Researcher: The site on this DUF4332 domain-containing protein mixes oily and aromatic side chains with charged ones and exposed backbone. How does a minibinder cover the first kind while satisfying the rest?

The target is MGSYFLDYKNLSIEKLKEKIKNTELLPSQKILLEKIDERFEAIENQKIYTLYDLQEILKTKNKCLVFSKKTGISEDYLILLRREVNSYQAKLRNLKEFECIKKELIEKLEKRGIKNTGQLFDLISTVNGRIKLAEELDLESDEATVLAKLTDVSRLRYVSPNFATLLINSKYDTVEKIQKADYNELYKDLSEINKYKCHFKGNFGLNDMKFFVNDSKFIPLVMEY

The starting binder is MTEEERKEKLLEKLFKLKKKSKDYKKIFKEFRKEVKKFSLLTALDILEIIFGDDFMDYINKYI

A model of the two together, with the target as the first chain:
Amino acid sequence: MGSYFLDYKNLSIEKLKEKIKNTELLPSQKILLEKIDERFEAIENQKIYTLYDLQEILKTKNKCLVFSKKTGISEDYLILLRREVNSYQAKLRNLKEFECIKKELIEKLEKRGIKNTGQLFDLISTVNGRIKLAEELDLESDEATVLAKLTDVSRLRYVSPNFATLLINSKYDTVEKIQKADYNELYKDLSEINKYKCHFKGNFGLNDMKFFVNDSKFIPLVMEY
Amino acid sequence: MTEEERKEKLLEKLFKLKKKSKDYKKIFKEFRKEVKKFSLLTALDILEIIFGDDFMDYINKYI
């Protein structure tokens, strides 16, 4: 059974190093590539092997300073590394933030104790669970499937409720489809849909889609369809 | 003006205002429209530079 959240105890710092080397970084974070092999070796020498271990040793500014002194890795590097690692974790989204979810459905979900994407995931992530929830709340199959897809793509880094709404109205309405996408075709489809529906108010270009497809591959496939 | 030049200019303005740190919310409301004009990765970089560790909390507001 999967989780809405990444399991940092089972994500290695070697996998982190490969992600940093193979995924486009925000311009201000490109310093993470400097001396990365030497710095990650120093981290391993301190018996830090998982993202969980890394988060704990860097948990506070003071802990970053202590680890910096112990390893010789600059404090600024460690602060940015902590931030990058923290950015991978899925954000809980209040279901009210999704304009595409009708008020009546929000009310049904809240009466059932479901207010955010994490709570929804726990009930809807399996086909049987989705069927059971739809029966309990008197939902159409299509409504339950839309909730599952919104919850699924909300696990992707930097995906806002508006962008999630755009995605689920496109051909690329699951994490699996996004991971397998041709980023040129993704860009064309999202641009066309957003022209008419205007779900997402920001801007995106071709290079953003290239990043998005590649970054999505870090997210495990845990939603059943 | 290039996107990078526009980014640098906006950041200069925001850093001058950031030194009064308590009012990030009010300050950034004025610049919200400008941040949205950038491509997604550039907008995220601006938010990360300004808000640091908290930048992920501001994505829905500005992107």
């Amino acid at each position: 059974m999967g989780s809405y959240f990444l399991d940092y105890k089972n994500l290695s710092i070697e996998k982190l190093k490969e992600k940093i080397k193979n995924t486009e970084l925000l311009p201000s974070q490109k310093i993470l590539l400097e001396k990365i092999d030497e710095r990650f070796e120093a981290i391993e020498n301190q018996k830090i092997y998982t993202l969980y271990d890394l988060q704990e040793i860097l948990k506070t500014k003071n802990k970053c300073l202590v680890f910096s002194k112990k390893t010789g890795i600059s404090e600024d590097y460690l602060i940015l590394l902590r931030r990058e690692v923290n950015s991978y974790q899925a954000k809980l989204r209040n279901l009210k933030e999704f304009e595409c979810i009708k008020k009546e459905l929000i009310e049904k979900l809240e009466k059932r104790g479901i207010k955010n994407t994490g709570q929804l995931f726990d009930l809807i992530s399996t086909v049987n669970g989705r069927i059971k929830l739809a029966e309990e709340l008197d939902l159409e199959s299509d409504e339950a499937t839309v909730l599952a897809k919104l919850t699924d793509v909300s696990r992707l880094r930097y995906v806002s409720p508006n962008f999630a709404t755009l995605l689920i109205n496109s051909k690329y309405d699951t994490v699996e489809k996004i991971q397998k996408a041709d980023y040129n075709e993704l860009y064309k489809d999202l641009s066309e849909i957003n022209k008419y529906k205007c779900h997402f108010k920001g801007n995106f270009g071709l290079n953003d889609m290239k990043f998005f497809v590649n970054d999505s591959k870090f997210i495990p496939l845990v939603m059943e369809y | 003006m290039t996107e990078e030049e526009r980014k640098e200019k906006l950041l200069e303005k925001l850093f001058k205002l950031k030194k009064k740190s308590k009012d990030y919310k009010k300050i950034f409301k004025e610049f919200r429209k400008e941040v949205k004009k950038f491509s997604l990765l550039t907008a995220l970089d601006i938010l990360e530079i300004i808000f640091g560790d908290d930048f992920m909390d501001y994505i829905n507001k500005y992107i």

Modeller: Its third helix touches the target's Leu26, Ser28 and Asp208, and its fourth lies against the target's Tyr158. Every structure and verdict here comes from computation, with nothing measured. Each design is compared with the reference, the best so far, initially this starting binder.

Researcher: What does L41Y+N60F do?

Modeller: It is predicted to be harmful. Binder Leu41 sits against target Asp208 and Phe211; tyrosine stops packing on Asp208 and reaches toward Glu24 through Pro27. Binder Phe60 finds new neighbours but gives up asparagine's hydrogen bond to target Glu97. Either change could be responsible.

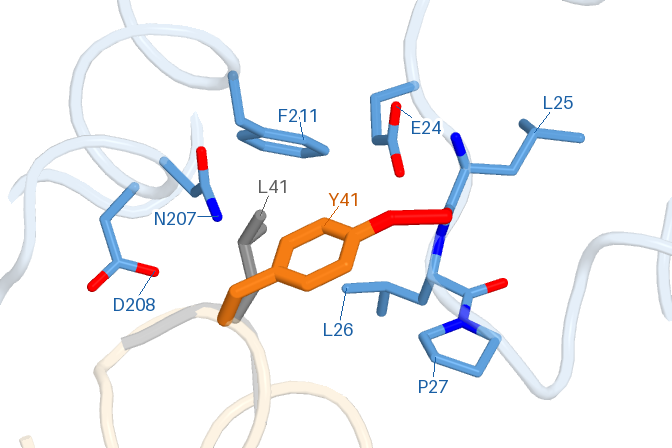
L41Y near target Leu26, Asp208 and Phe211, with the old side chain gray, the new one orange and target residues blue. These views use one predicted model apiece and draw its polar contacts as dashes; the description keeps to bonds found in a majority of the models.

Researcher: And L40P+D53E+M56V?

Modeller: That combination is expected to reduce affinity greatly, and no reliable bound arrangement emerges. Binder Leu40 uses its backbone to hydrogen-bond with target Asn203 and Asp208. Proline has no amide hydrogen to donate, which makes it a suspect, although the other mutations may contribute.

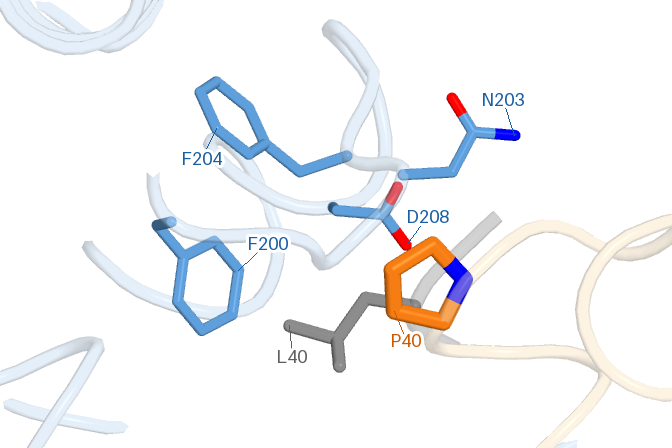
L40P beside target Phe200, Asn203 and Asp208.

Researcher: What about F38L+M56K?

Modeller: The pair is predicted to be harmful. Binder position 38 only grazes the target with either residue. Binder Met56 rests on target Ser87 and Tyr158, whereas lysine leaves both, perhaps because its charged tip prefers water.

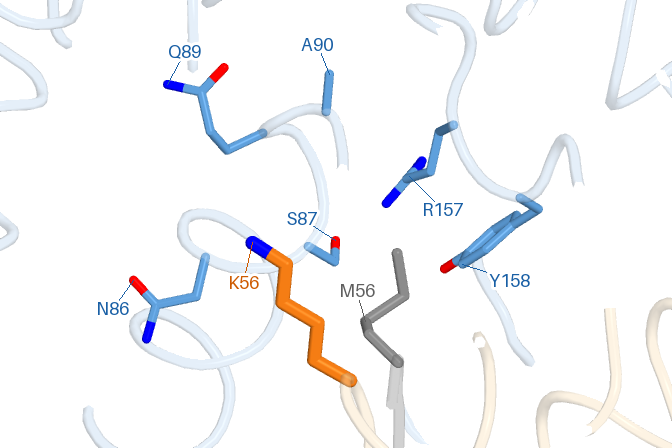
M56K with target Asn86, Ser87 and Tyr158.

Researcher: How does K37R+S39V+L44F fare?

Modeller: It is predicted to be very harmful, leaving the binder's placement uncertain. Binder Lys37 and Ser39 make little contact, while Leu44 nestles against target Leu26 and Tyr158. A phenyl ring may be too bulky there, but there is no dependable structure to confirm it.

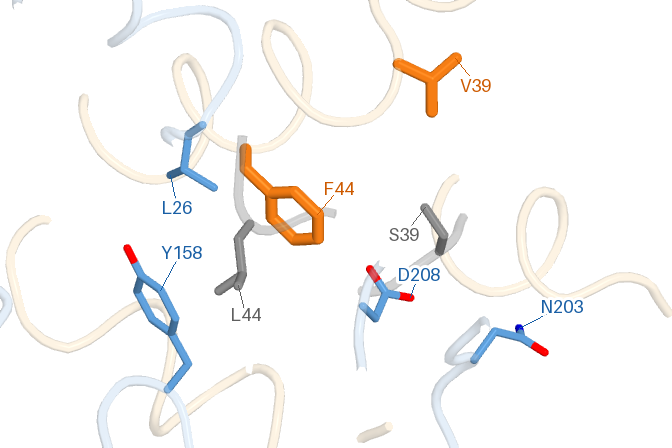
L44F and S39V laid onto the reference's pose, near target Leu26, Tyr158, Asn203 and Asp208.

Researcher: What happens with L44V+D45E+E48Y?

Modeller: This design is expected to enhance affinity and becomes the reference. Binder Val44 keeps touching target Tyr158, and Glu45 preserves aspartate's hydrogen bonds to target Ser28 while also packing against it. Binder Tyr48 trades glutamate's Ser28 hydrogen bond and Arg83 salt bridge for packing on target Ser28, Gln29 and Arg83. A broad ring may cover that surface better, though the three mutations share the credit.

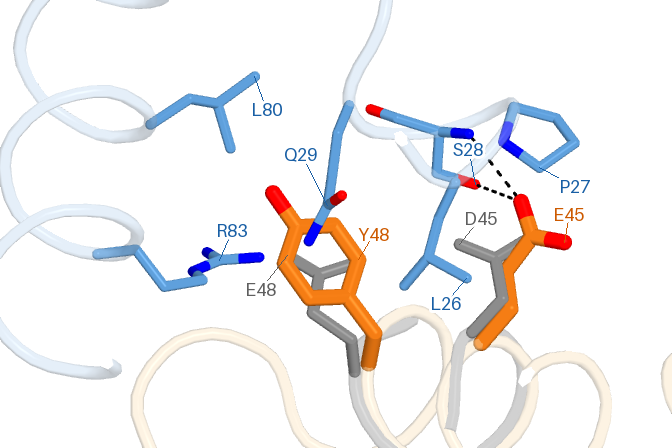
E48Y and D45E among target Leu26, Ser28, Gln29 and Arg83.

Researcher: From there, what does L41I+Y48T do?

Modeller: It is expected to reduce affinity sharply. Binder Ile41 retains target Asp208 and Phe211 but loses leucine's contacts with Leu26 and Tyr158. Binder Thr48 hardly reaches the surface that tyrosine covers. Thinner packing at both positions is a plausible cause.

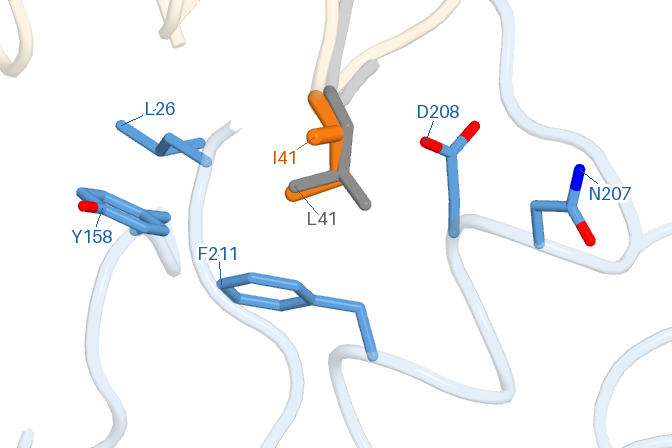
L41I with target Leu26, Tyr158, Asp208 and Phe211.

Researcher: And L40I+I59V?

Modeller: The pair is predicted to be helpful, so it joins the reference. Binder Ile40 keeps leucine's backbone hydrogen bonds and its contacts with target Phe200 and Phe212, and exchanges packing on Asp208 for Phe163 and Phe204. Those aromatic neighbours should suit a hydrocarbon side chain. Binder Val59 touches target Tyr158 as isoleucine does. Neither mutation is isolated.

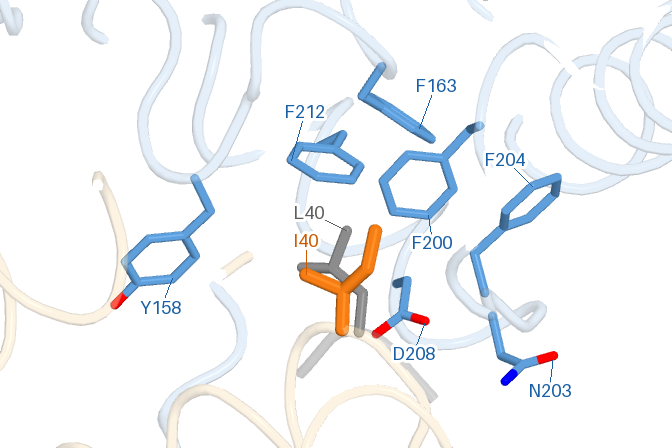
L40I among target Phe163, Phe200, Phe204 and Phe212.

Researcher: What about D53G+V59A?

Modeller: It is predicted to be harmless, with no gain, so the reference stays. Glycine removes binder Asp53's salt bridges to target Arg82 and Arg83, and Ala59 scarcely reaches target Tyr158. Binder Phe55 picks up contact with that tyrosine, possibly compensating. The salt bridges appear dispensable, perhaps because water competes for them.

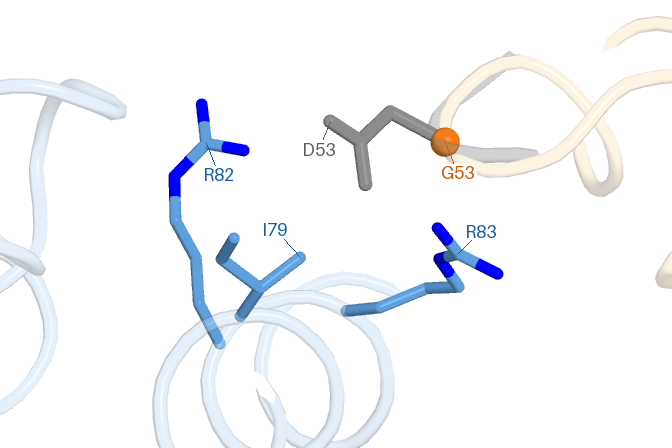
D53G beside target Ile79, Arg82 and Arg83.

Researcher: How about F38L+S39K?

Modeller: Predicted affinity is essentially unchanged. Binder Lys39 lies along target Phe204 and Gly205, where serine makes little contact, but binder Leu41 and Tyr48 shed some packing. Leu38 remains peripheral, and its tolerance here points toward M56K as the problem in the earlier pairing.

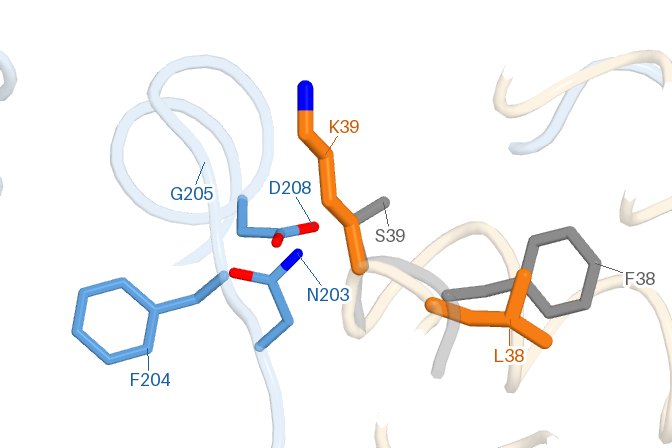
S39K and F38L near target Asn203, Phe204 and Gly205.

Researcher: What does I40P+G52E+M56F give?

Modeller: A large reduction in affinity is expected, with no trustworthy complex to inspect. Binder Gly52 only brushes target Arg83, while Met56 packs on Ser87 and Tyr158. Proline at binder position 40 again removes a backbone donor, but both proline designs also replace Met56, so the cause remains an inference.

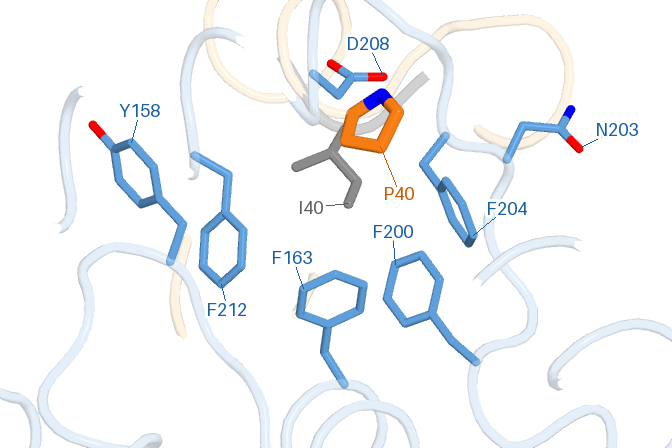
I40P near target Phe200, Asn203 and Asp208.

Researcher: And K37E+S39K+I63F?

Modeller: These are predicted to be harmless, without improving on the reference. Binder position 37 hydrogen-bonds to target Asn203 through its backbone, which may explain why reversing its charge is tolerated. Binder Lys39 again meets target Phe204 and Gly205, and Phe63, like isoleucine, only skims the target.

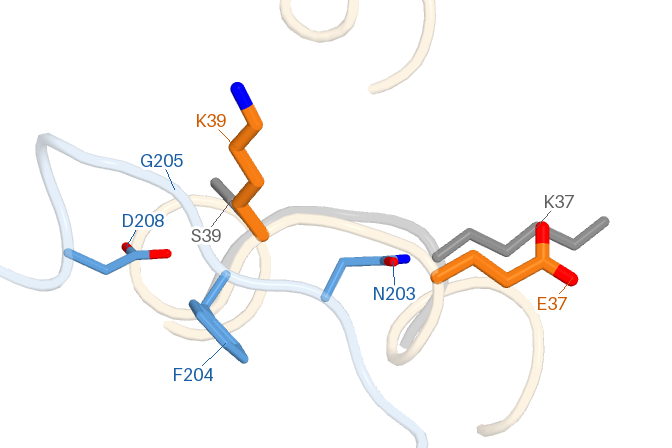
S39K and K37E beside target Asn203, Phe204 and Gly205.

Researcher: What comes of E45H+N60W+I63H?

Modeller: The design is expected to reduce affinity. Binder His45 keeps glutamate's bonds to target Ser28, and His63 adds hydrogen bonds to Ser160 and Asn162. Binder Trp60 moves from target Lys91 and Arg93 to Tyr158 and Ser160, while Leu41 loses some packing. The contacts offer no clear explanation.

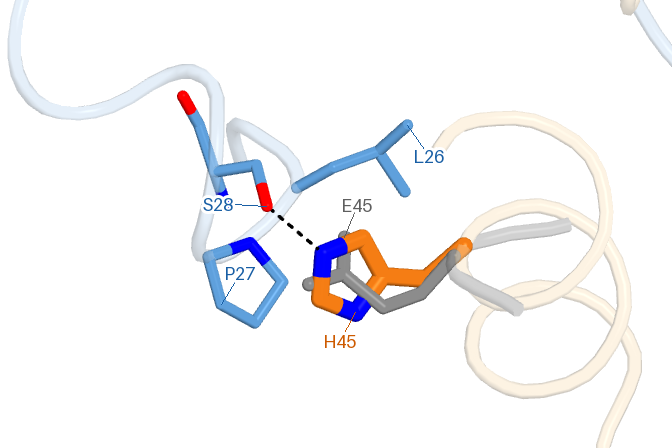
E45H with target Leu26, Pro27 and Ser28.

Researcher: What about E45Q+D53H+N60S?

Modeller: It is predicted to be strongly harmful. Binder Gln45 loses the hydrogen bonds to target Ser28, His53 replaces the salt bridges to Arg82 and Arg83 with packing, and Ser60 falls away from Lys91 and Arg93. Since glycine is tolerated at 53, the changes at 45 and 60 look the likelier causes.

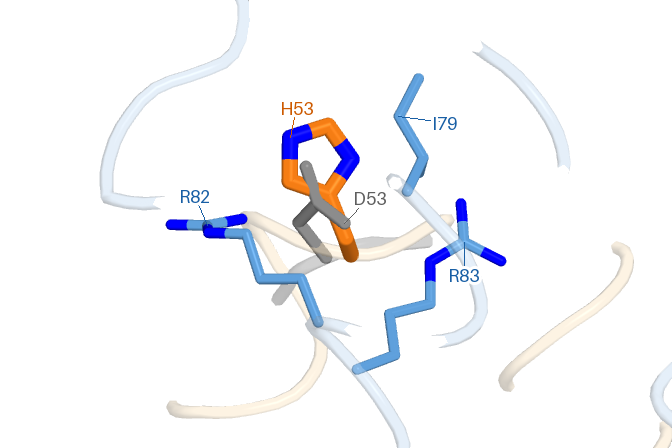
D53H beside target Ile79, Arg82 and Arg83.

Researcher: How does F38L+V44I+F55Y compare?

Modeller: It is predicted to be harmless, about level with the reference. Binder Ile44 touches target Leu26 and Tyr158 just as valine does, and Leu38 stays marginal. Binder Tyr55 keeps phenylalanine's packing on target Arg83 and Ser87 and adds a hydrogen bond to Tyr158, possibly just replacing one with water.

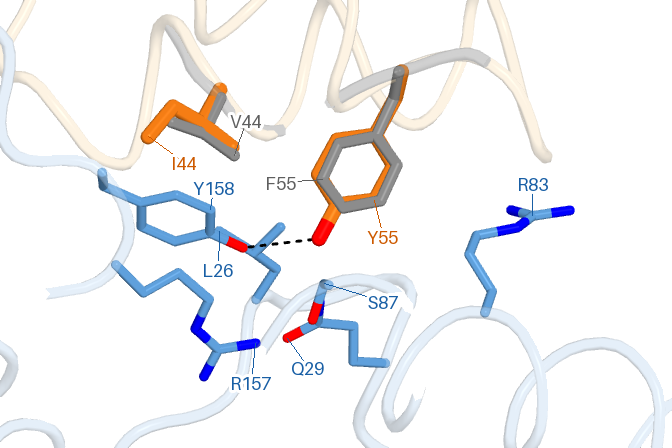
F55Y and V44I with target Leu26, Arg83, Ser87 and Tyr158.

Researcher: And K37S+D53W?

Modeller: No real change in affinity is expected. Binder Ser37 maintains the backbone bond to target Asn203. Binder Trp53 gives up the salt bridges and spreads over target Lys59, Thr60, Lys61, Cys64, Ile79 and Arg82. Binder Val44 and Tyr48 meanwhile lose target Leu26, which may offset the added surface.

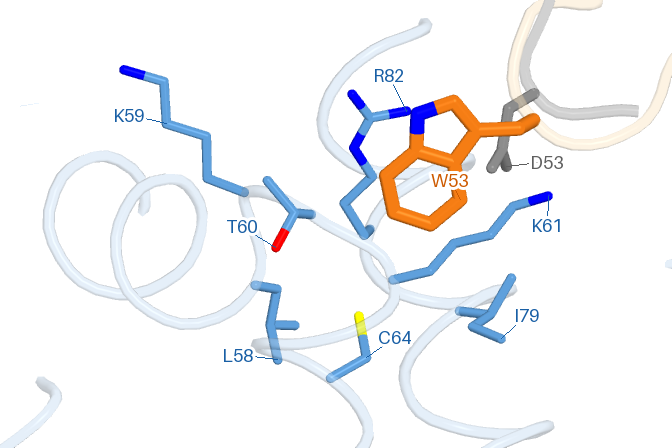
D53W against target Lys61, Cys64, Ile79 and Arg82.

Researcher: What does I40L+E45D do?

Modeller: Restoring those starting residues is predicted to be harmless, but brings no benefit. Binder Leu40 keeps the backbone bonds and target Phe200 and Phe212, exchanging Phe163 and Phe204 for Tyr158 and Asp208. Binder Asp45 still hydrogen-bonds to target Ser28. This cautions against crediting the earlier gains to Ile40 or Glu45 alone.

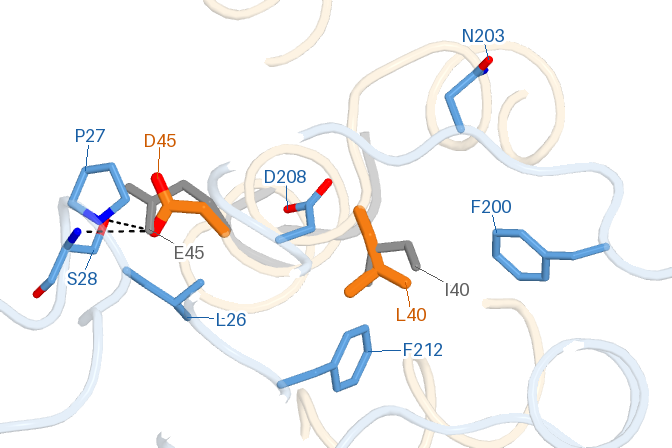
I40L and E45D with target Ser28, Phe200, Asp208 and Phe212.

Researcher: Which design is best overall?

Modeller: The one carrying L40I+L44V+D45E+E48Y+I59V. It is expected to bind more tightly than the start, and its interface is predicted with confidence.

Its sequence is MTEEERKEKLLEKLFKLKKKSKDYKKIFKEFRKEVKKFSILTAVEILYIIFGDDFMDYVNKYI

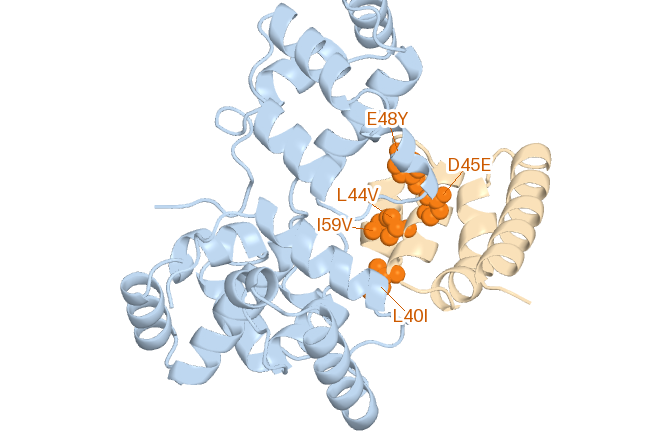
The final complex, with the target pale blue, the binder pale orange and side chains that differ from the start as orange spheres.

Researcher: So what does this target want from a binder?

Modeller: The predictions favor an interface carried by the binder's third helix. Position 40 suits isoleucine or leucine against the target's phenylalanines, with its backbone free to bond to Asn203 and Asp208. They favor leucine at 41, a modest aliphatic residue at 44 beside target Leu26 and Tyr158, glutamate or aspartate at 45 for target Ser28, and tyrosine at 48 across target Gln29 and Arg83.

On the binder's fourth helix, they favor an aromatic ring at 55, methionine at 56 and asparagine at 60, with valine or alanine acceptable at 59. Binder positions 37 to 39 and 53 tolerate several substitutions.

With the caveat that these mutations come in groups, the predictions argue against proline at 40, aromatic bulk at 41, 44 or 60, glutamine or histidine at 45, threonine at 48 and lysine at 56. Extra contacts at the rim bring no predicted gain, so preserving the central packing and hydrogen bonds comes first.